# Mutational analysis of a nanobody designed against a bacterial four-helix bundle

The starting design was a 119-residue nanobody (VHH) that modelling could not place reliably on its target, a bacterial four-helix bundle protein. All structures and changes in binding described here were predicted by computation, and none was checked experimentally.

Target sequence: MARLVVLQIATHTAAAVAAARLVHPVFAKQLVRSSSSVALNIAEGTGRFGRDRLQHYRIAYGSCQEAKTTVEILVLSGHLDRETGRQWWADLHRIGGLLWGLMKSLQ

Starting nanobody: QVKLEESGGGLVQAGRSLRLSCAASEHLSNLKVAGWFRQAPGKERESVAVIIIKSGITSYADSVKGRFTISRDNAKKTLYLQMNSLKPEDTAVYYCAALKRGPDFEISWGQGTQVTVSS

Modelled complex:
């Protein structure tokens, strides 16, 4: 259940980021990459077991924290509107919490 | 809302250095991200330097990389921009801005300080 929910939120977030076609010389592509990495590593972890699953969730968690910070930078720099930034950050924050719980359950 | 006040701008010869200061009304730990921005006449405002307050990680525009350094002094509640090897293209109004911690993504801007670099 948590694995399905976190994958759904992560997939939706990555799609939303890509669809926004943000323009920034550095951080727009970084956000696409980090949000995609979250979703892809969750999906990869779901297809693995034990320590391999845990490792993919750890990578997803790290990418999630990177994405949250990249959202903050893009909002501050004026390249992402505040309301969209707030929503994406909140979704990434929820993903991080769900991943934390999943990783704890595997330890 | 955090208040930000820039100082240290002025007229300076190309090749020289200048340090800008940005005094904050609150402790810097209340901020997520802060940075320096600039706007030259007839141009859009652009990001110059950004600092992630918690980690201290910095990022710079390509045009200033290696010449400008963003830093902070938590005791003085102050952000700095050290600008070395200044060029006429660096002439702009420089603004300090910060994103406050919290879910509302509150952004505060300073009033700006003029930097003019003569050849």
């Amino acid at each position: 259940m948590a694995r399905l929910v976190v994958l759904q939120i992560a997939t939706h977030t990555a799609a939303a980021v890509a669809a926004a076609r943000l323009v920034h010389p550095v951080f727009a592509k970084q956000l696409v990459r980090s949000s995609s990495s979250v979703a892809l590593n969750i999906a990869e972890g779901t297809g693995r077991f034990g320590r391999d699953r845990l490792q993919h969730y750890r990578i997803a968690y790290g990418s999630c924290q990177e994405a949250k910070t990249t959202v903050e930078i893009l909002v501050l720099s004026g390249h992402l509107d505040r309301e969209t930034g707030r929503q994406w950050w909140a979704d990434l924050h929820r993903i991080g919490g769900l991943l934390w719980g999943l990783m704890k359950s595997l330890q | 809302q955090v208040k930000l006040e820039e100082s240290g701008g002025g007229l300076v010869q190309a090749g020289r250095s200048l340090r800008l200061s940005c005094a904050a009304s609150e402790h810097l730990s209340n901020l997520k991200v802060a940075g320096w921005f600039r706007q030259a006449p007839g141009k859009e405002r652009e990001s110059v330097a950004v600092i992630i307050i918690k980690s201290g990680i910095t990022s710079y525009a390509d045009s200033v990389k290696g010449r400008f350094t963003i830093s902070r002094d938590n005791a003085k509640k102050t952000l700095y921009l050290q600008m070395n090897s200044l060029k006429p293209e660096d002439t702009a109004v420089y603004y300090c801005a910060a994103l406050k911690r919290g879910p509302d993504f509150e952004i505060s801007w300073g009033q700006g300080t003029q930097v003019t670099v003569s050849s």

Residues are numbered sequentially along each chain, without an antibody numbering scheme. Each mutant was built on, and compared with, the best design up to that point, called the reference. All mutations were in the nanobody.

## A97→V/F105→M

In terms of predicted binding, A97→V/F105→M was a step backward from the reference. These CDR3 mutations enlarged a small side chain and replaced an aromatic ring with a flexible chain. Neither design had a dependable placement, so no contacts could explain the decline.

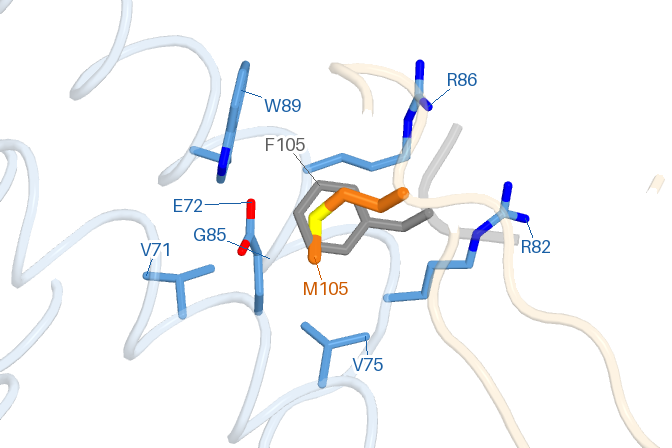
F105→M near target V75, R86 and W89, with the old side chain in gray, the new one in orange and target residues in blue. The close-ups each come from a single predicted structure, whose polar contacts are dashed; the text counts only contacts that most of the models share.

## L99→I

L99→I rendered the nanobody less potent in predicted binding. This CDR3 mutation preserved size and hydrophobicity but moved the branch point toward the backbone. The binding mode remained unresolved, leaving the cause unknown.

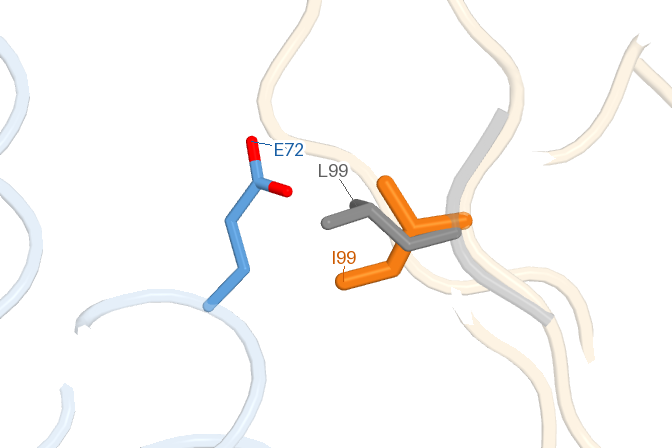
L99→I near target E72, with the old binder superposed on the new pose.

## A98→F/F105→R

A98→F/F105→R pushed predicted binding downward. CDR3 gained a ring at one position and exchanged a ring for a positive charge at another. Again there was no trustworthy interface to interpret, and the starting design remained the reference.

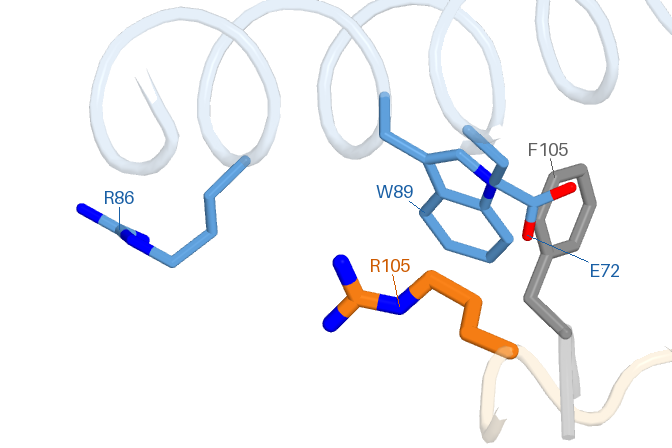
F105→R near target E72, R86 and W89, with the old binder superposed on the new pose.

## I52→V

When I52→V was applied, predicted binding went up. The nanobody now adopted a well-defined position, with V52 of CDR2 resting against T69 and I73 on a target helix. Valine is one methylene group smaller than isoleucine and may have fitted this patch more easily, although the earlier contacts were unknown. This mutant became the reference.

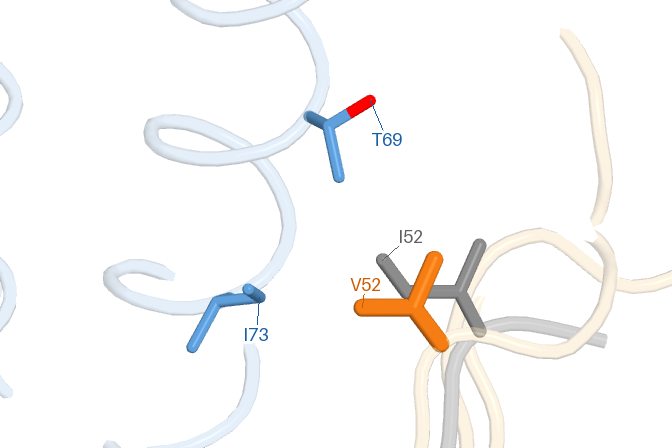
I52→V with target T69 and I73.

## A34→L/S59→G

A34→L/S59→G amounted to a large downgrade in predicted binding. In the reference, A34 of CDR1 grazed target L76, and S59 of CDR2 lay against target F27. The mutant could no longer be placed reliably. Leucine may have crowded the interface or the nanobody core, while glycine removed the side chain facing F27, but the two effects were not separated.

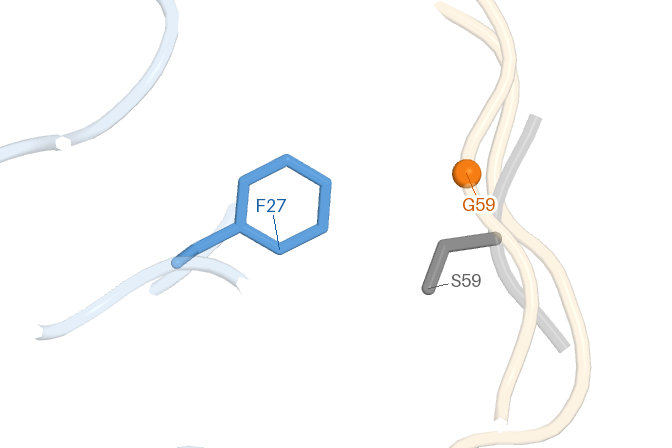
S59→G beside target F27.

## K32→R

For predicted binding, K32→R was an improvement over the reference. K32 of CDR1 had contacted target E72. Arginine kept that contact, formed a salt bridge with E72 and also reached target W89. Its longer side chain and flat guanidinium group plausibly suited an acid lying near an aromatic ring. The mutation was carried forward.

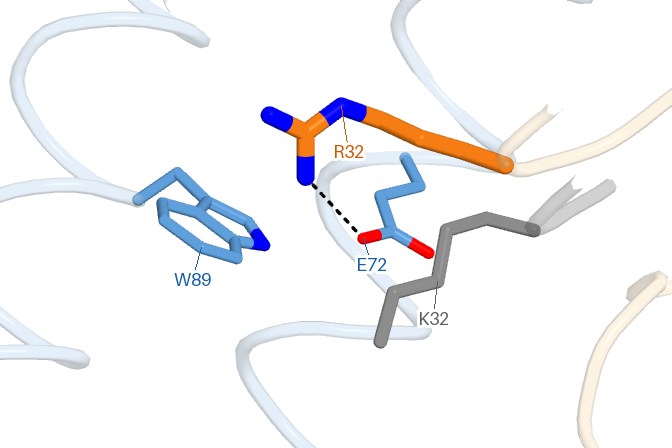
K32→R with target E72 and W89.

## V33→F/L99→I

V33→F/L99→I made the nanobody a much weaker predicted binder. V33 of CDR1 had sat against target E72 and L76, and L99 against target V75 and L76. The defined binding mode disappeared. A phenyl ring at 33 may have been too large for this close fit, although it was not tested alone.

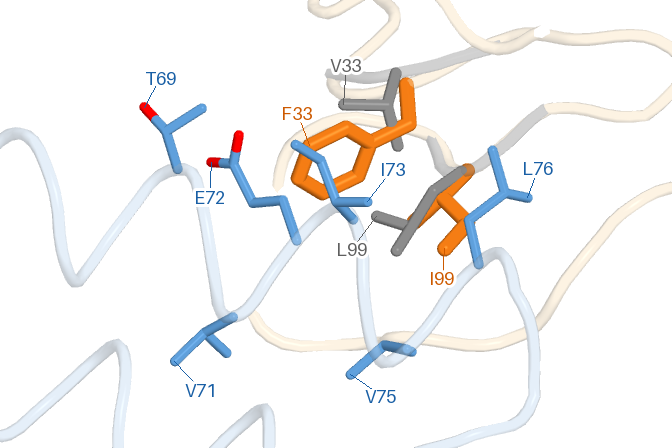
V33→F/L99→I near target E72, V75 and L76, with the mutant superposed on the earlier design's pose.

## F105→H/I107→R

F105→H/I107→R drove predicted binding sharply downward. F105 had nestled among target E72, V75, R86 and W89, while I107, also in CDR3, covered target V75 and L76. The mutant had no dependable placement. Both replacements were more polar, and probably matched this largely nonpolar surface poorly.

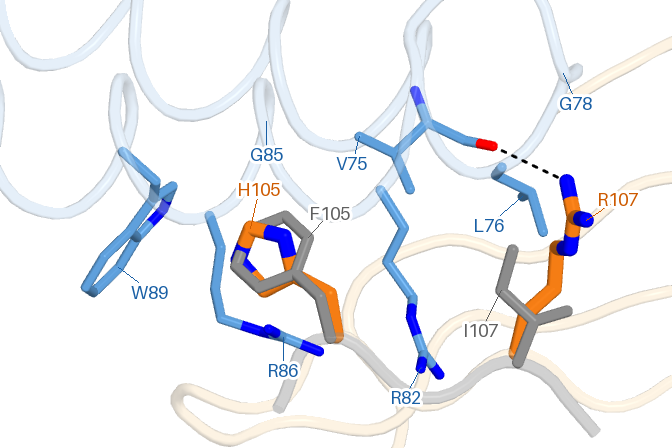
F105→H/I107→R near target V75, L76, R82, R86 and W89.

## A97→W

With A97→W in place, predicted binding fell steeply. A97, at the base of CDR3, had only brushed target L76, and the tryptophan mutant lost its defined position. The slight contact evidently did not signal a cavity large enough for an indole ring.

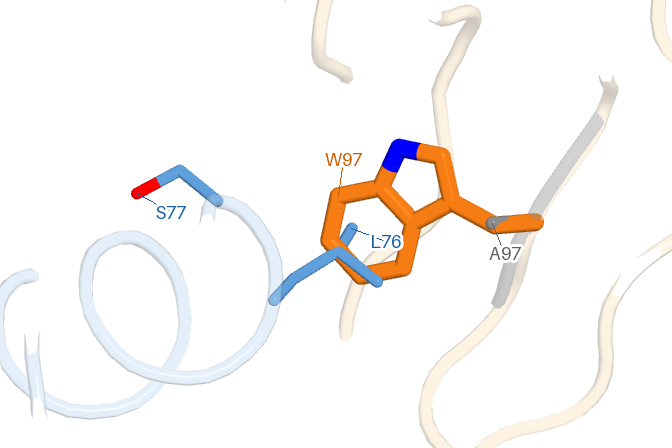
A97→W near target L76 and S77, with the mutant superposed on the earlier design's pose.

## G35→K

G35→K was a severe downgrade to predicted binding. G35 of CDR1 had made marginal contact with target L76, and with lysine the complex became uncertain. A long, charged side chain probably found neither room nor a compensating charge beside that leucine.

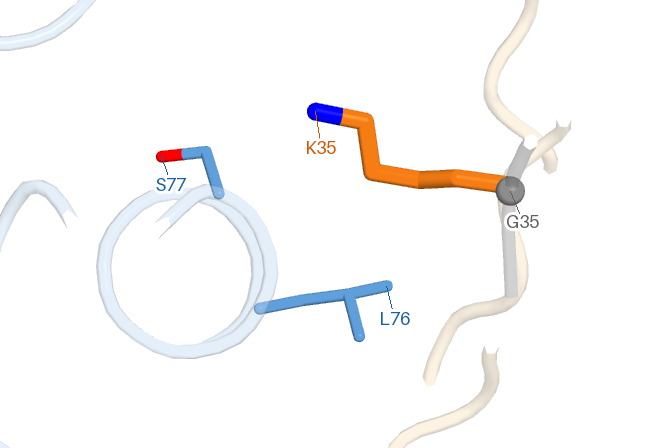
G35→K near target L76 and S77.

## A34→G/F105→Y

In predicted binding, A34→G/F105→Y was a long step backward. It removed the methyl group near target L76 and added a hydroxyl to the ring lying among target E72, V75, R86 and W89. No reliable interface remained. Greater backbone flexibility or a poorly accommodated hydroxyl could have been responsible.

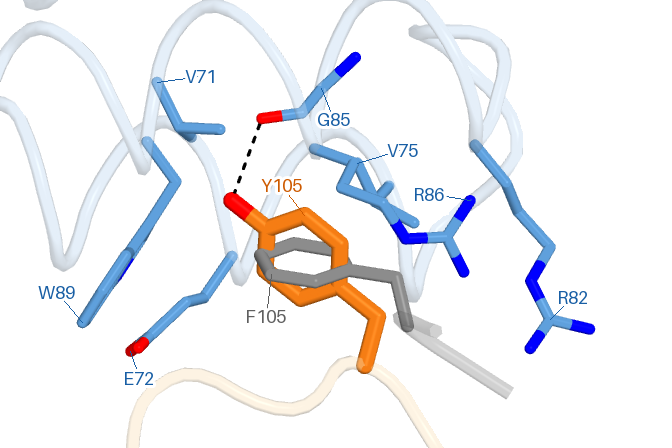
F105→Y near target E72, V75, R86 and W89.

## F105→K

F105→K left the nanobody far less potent in predicted binding. This single mutation was enough to unsettle the whole binding mode. Lysine probably could not replace the nonpolar contact with target V75 and W89, and its charge may have been repelled by target R82 and R86.

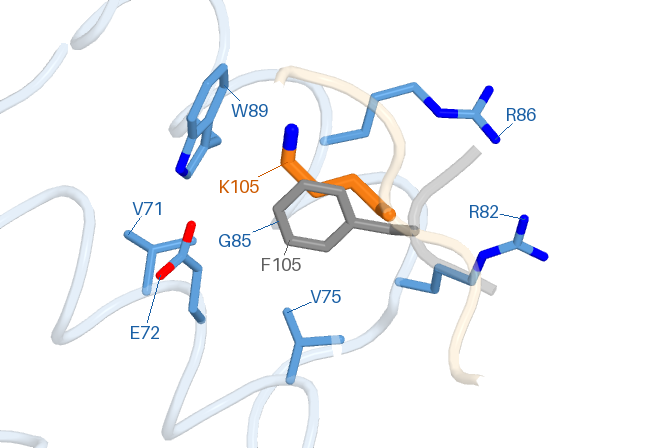
F105→K near target V75, R82, R86 and W89.

## L99→K/I107→L

L99→K/I107→L sent predicted binding strongly downward. Both original side chains had rested on target V75 and L76, and the mutant could not be positioned with confidence. A charge at 99 seemed poorly suited to this hydrophobic patch, but altered branching at 107 may also have contributed.

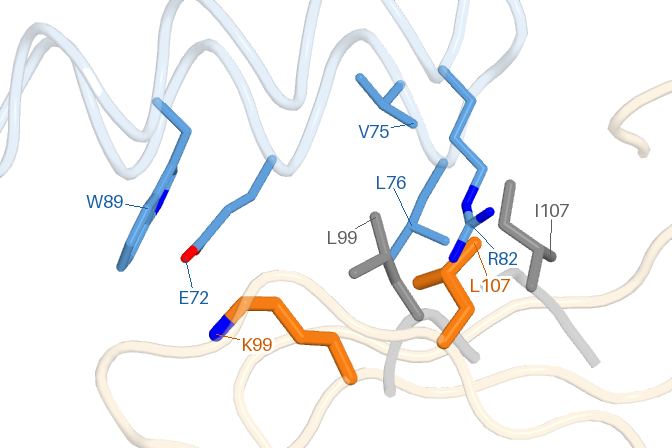
L99→K/I107→L near target E72, V75 and L76.

## F105→Y/I107→L

When F105→Y/I107→L was introduced, predicted binding dropped markedly. Both mutations were chemically conservative, yet the arrangement of these residues around target V75 gave way to an unresolved complex. This suggested a close requirement for shape or polarity. Each mutation had already appeared in an unfavorable pair, but neither was examined alone.

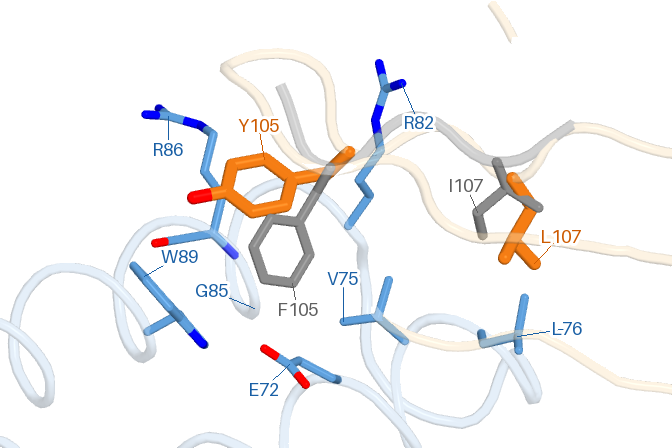
F105→Y/I107→L near target V75, L76, R86 and W89, with the mutant superposed on the earlier design's pose.

## R32→T/E106→R

R32→T/E106→R represented a downgrade to predicted binding. T32 still touched target E72 but lacked the salt bridge and the contact with target W89. In CDR3, E106 had skimmed target R82, and R106 brought a like charge close to it. Nanobody L99 also shifted from target V75 to E72. Both mutations appeared to worsen charge complementarity, though their shares were unknown.

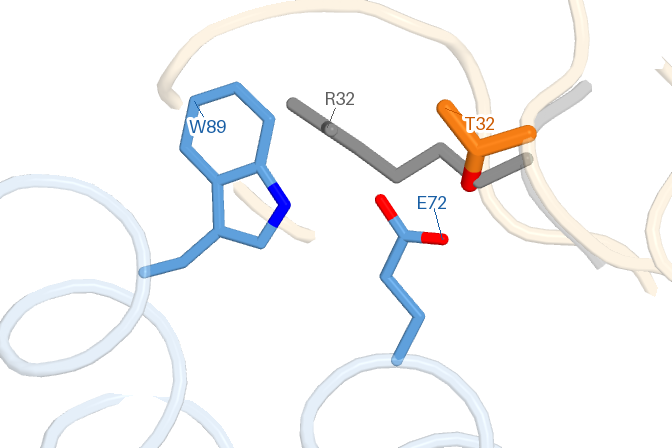
R32→T with target E72 and W89.

## S59→R

In terms of predicted binding, S59→R was neither a clear gain nor a clear loss. Arginine lay against target F27 as serine had, and nanobody L99 again traded target V75 for E72. Position 59 thus seemed to tolerate extra length and charge without benefiting from them. The reference was unchanged.

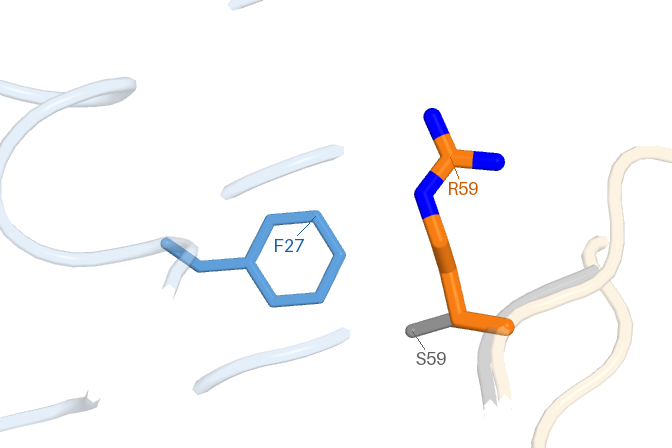
S59→R beside target F27.

## P103→R/F105→L

P103→R/F105→L rendered the nanobody more potent in predicted binding. P103 of CDR3 had only grazed target R86, whereas R103 lay against target W89. L105 retained contact with target V75, R86 and W89, gave up E72, reached G85 and made a backbone hydrogen bond to R82.

Elsewhere, nanobody R32 left target W89 and hydrogen-bonded to target T69, while L99 gained contact with target E72. Position 105 therefore did not require an aromatic ring. A smaller hydrophobic residue and the removal of proline may have let the loop settle more closely, but neither could be credited separately. Both were carried forward.

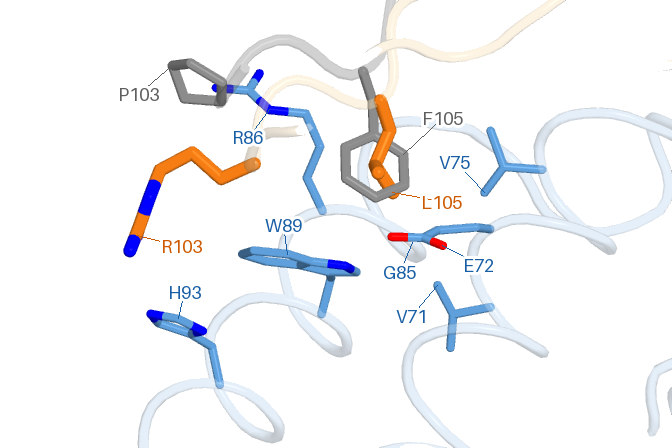
P103→R/F105→L with target V75, G85, R86 and W89.

## L99→I/K100→E

L99→I/K100→E pushed predicted binding upward. I99 kept the contacts of leucine with target E72 and L76 and added V75. Neither lysine nor glutamate at CDR3 position 100 touched the target consistently, so any effect of that charge reversal was probably indirect. Nanobody D104 gained contact with target R86, while R103 left target W89 and L105 lost its hydrogen bond to target R82.

L99→I had been unfavorable in the starting design, so either its effect depended on the surrounding residues or K100→E supplied the gain. Both mutations were retained.

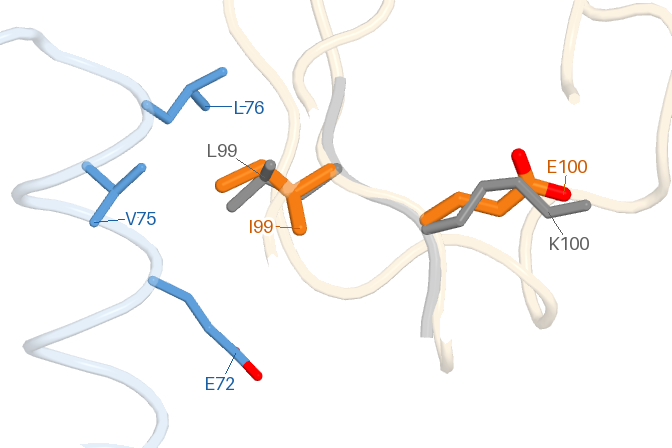
L99→I/K100→E with target E72, V75 and L76.

## The final design

The best design overall carried K32→R/I52→V/L99→I/K100→E/P103→R/F105→L. Its predicted binding was far better than that of the starting nanobody, and its interface was modelled with confidence.

Final nanobody: QVKLEESGGGLVQAGRSLRLSCAASEHLSNLRVAGWFRQAPGKERESVAVIVIKSGITSYADSVKGRFTISRDNAKKTLYLQMNSLKPEDTAVYYCAAIERGRDLEISWGQGTQVTVSS

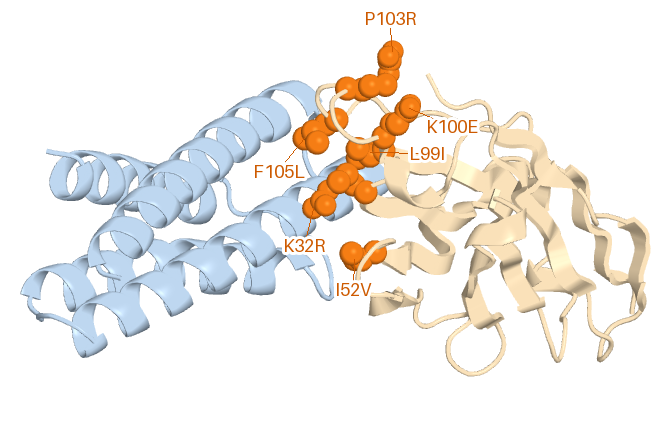
The final complex, with the target in pale blue, the nanobody in pale orange and side chains differing from the start as orange spheres.

## What the predictions favored for this target

The predictions favored medium-sized aliphatic side chains over the helical patch around target V75 and L76. Nanobody V33, I99 and I107 covered this patch, and framework F37 met target L76 and S77. Nanobody L105 lay among target V75, G85, R86 and W89, while the compact V52 fitted against target T69 and I73.

Complementary charges flanked this center. Nanobody R32, preferred to lysine, formed a salt bridge with target E72 and a hydrogen bond with target T69. Nanobody D104 formed a salt bridge with target R86 and a backbone hydrogen bond with target R82. Position 59 accepted serine or arginine against target F27.

The clearest things to avoid in the nanobody, each shown by a single mutation, were tryptophan at 97 and lysine at 35 or 105. Paired mutations also cautioned, less conclusively, against extra bulk at 33 or 34, polar groups at 99, 105 or 107, and a positive charge at 106 beside target R82. Overall, the models favored a snug nonpolar center, with charged residues at its edges facing opposite charges on the target.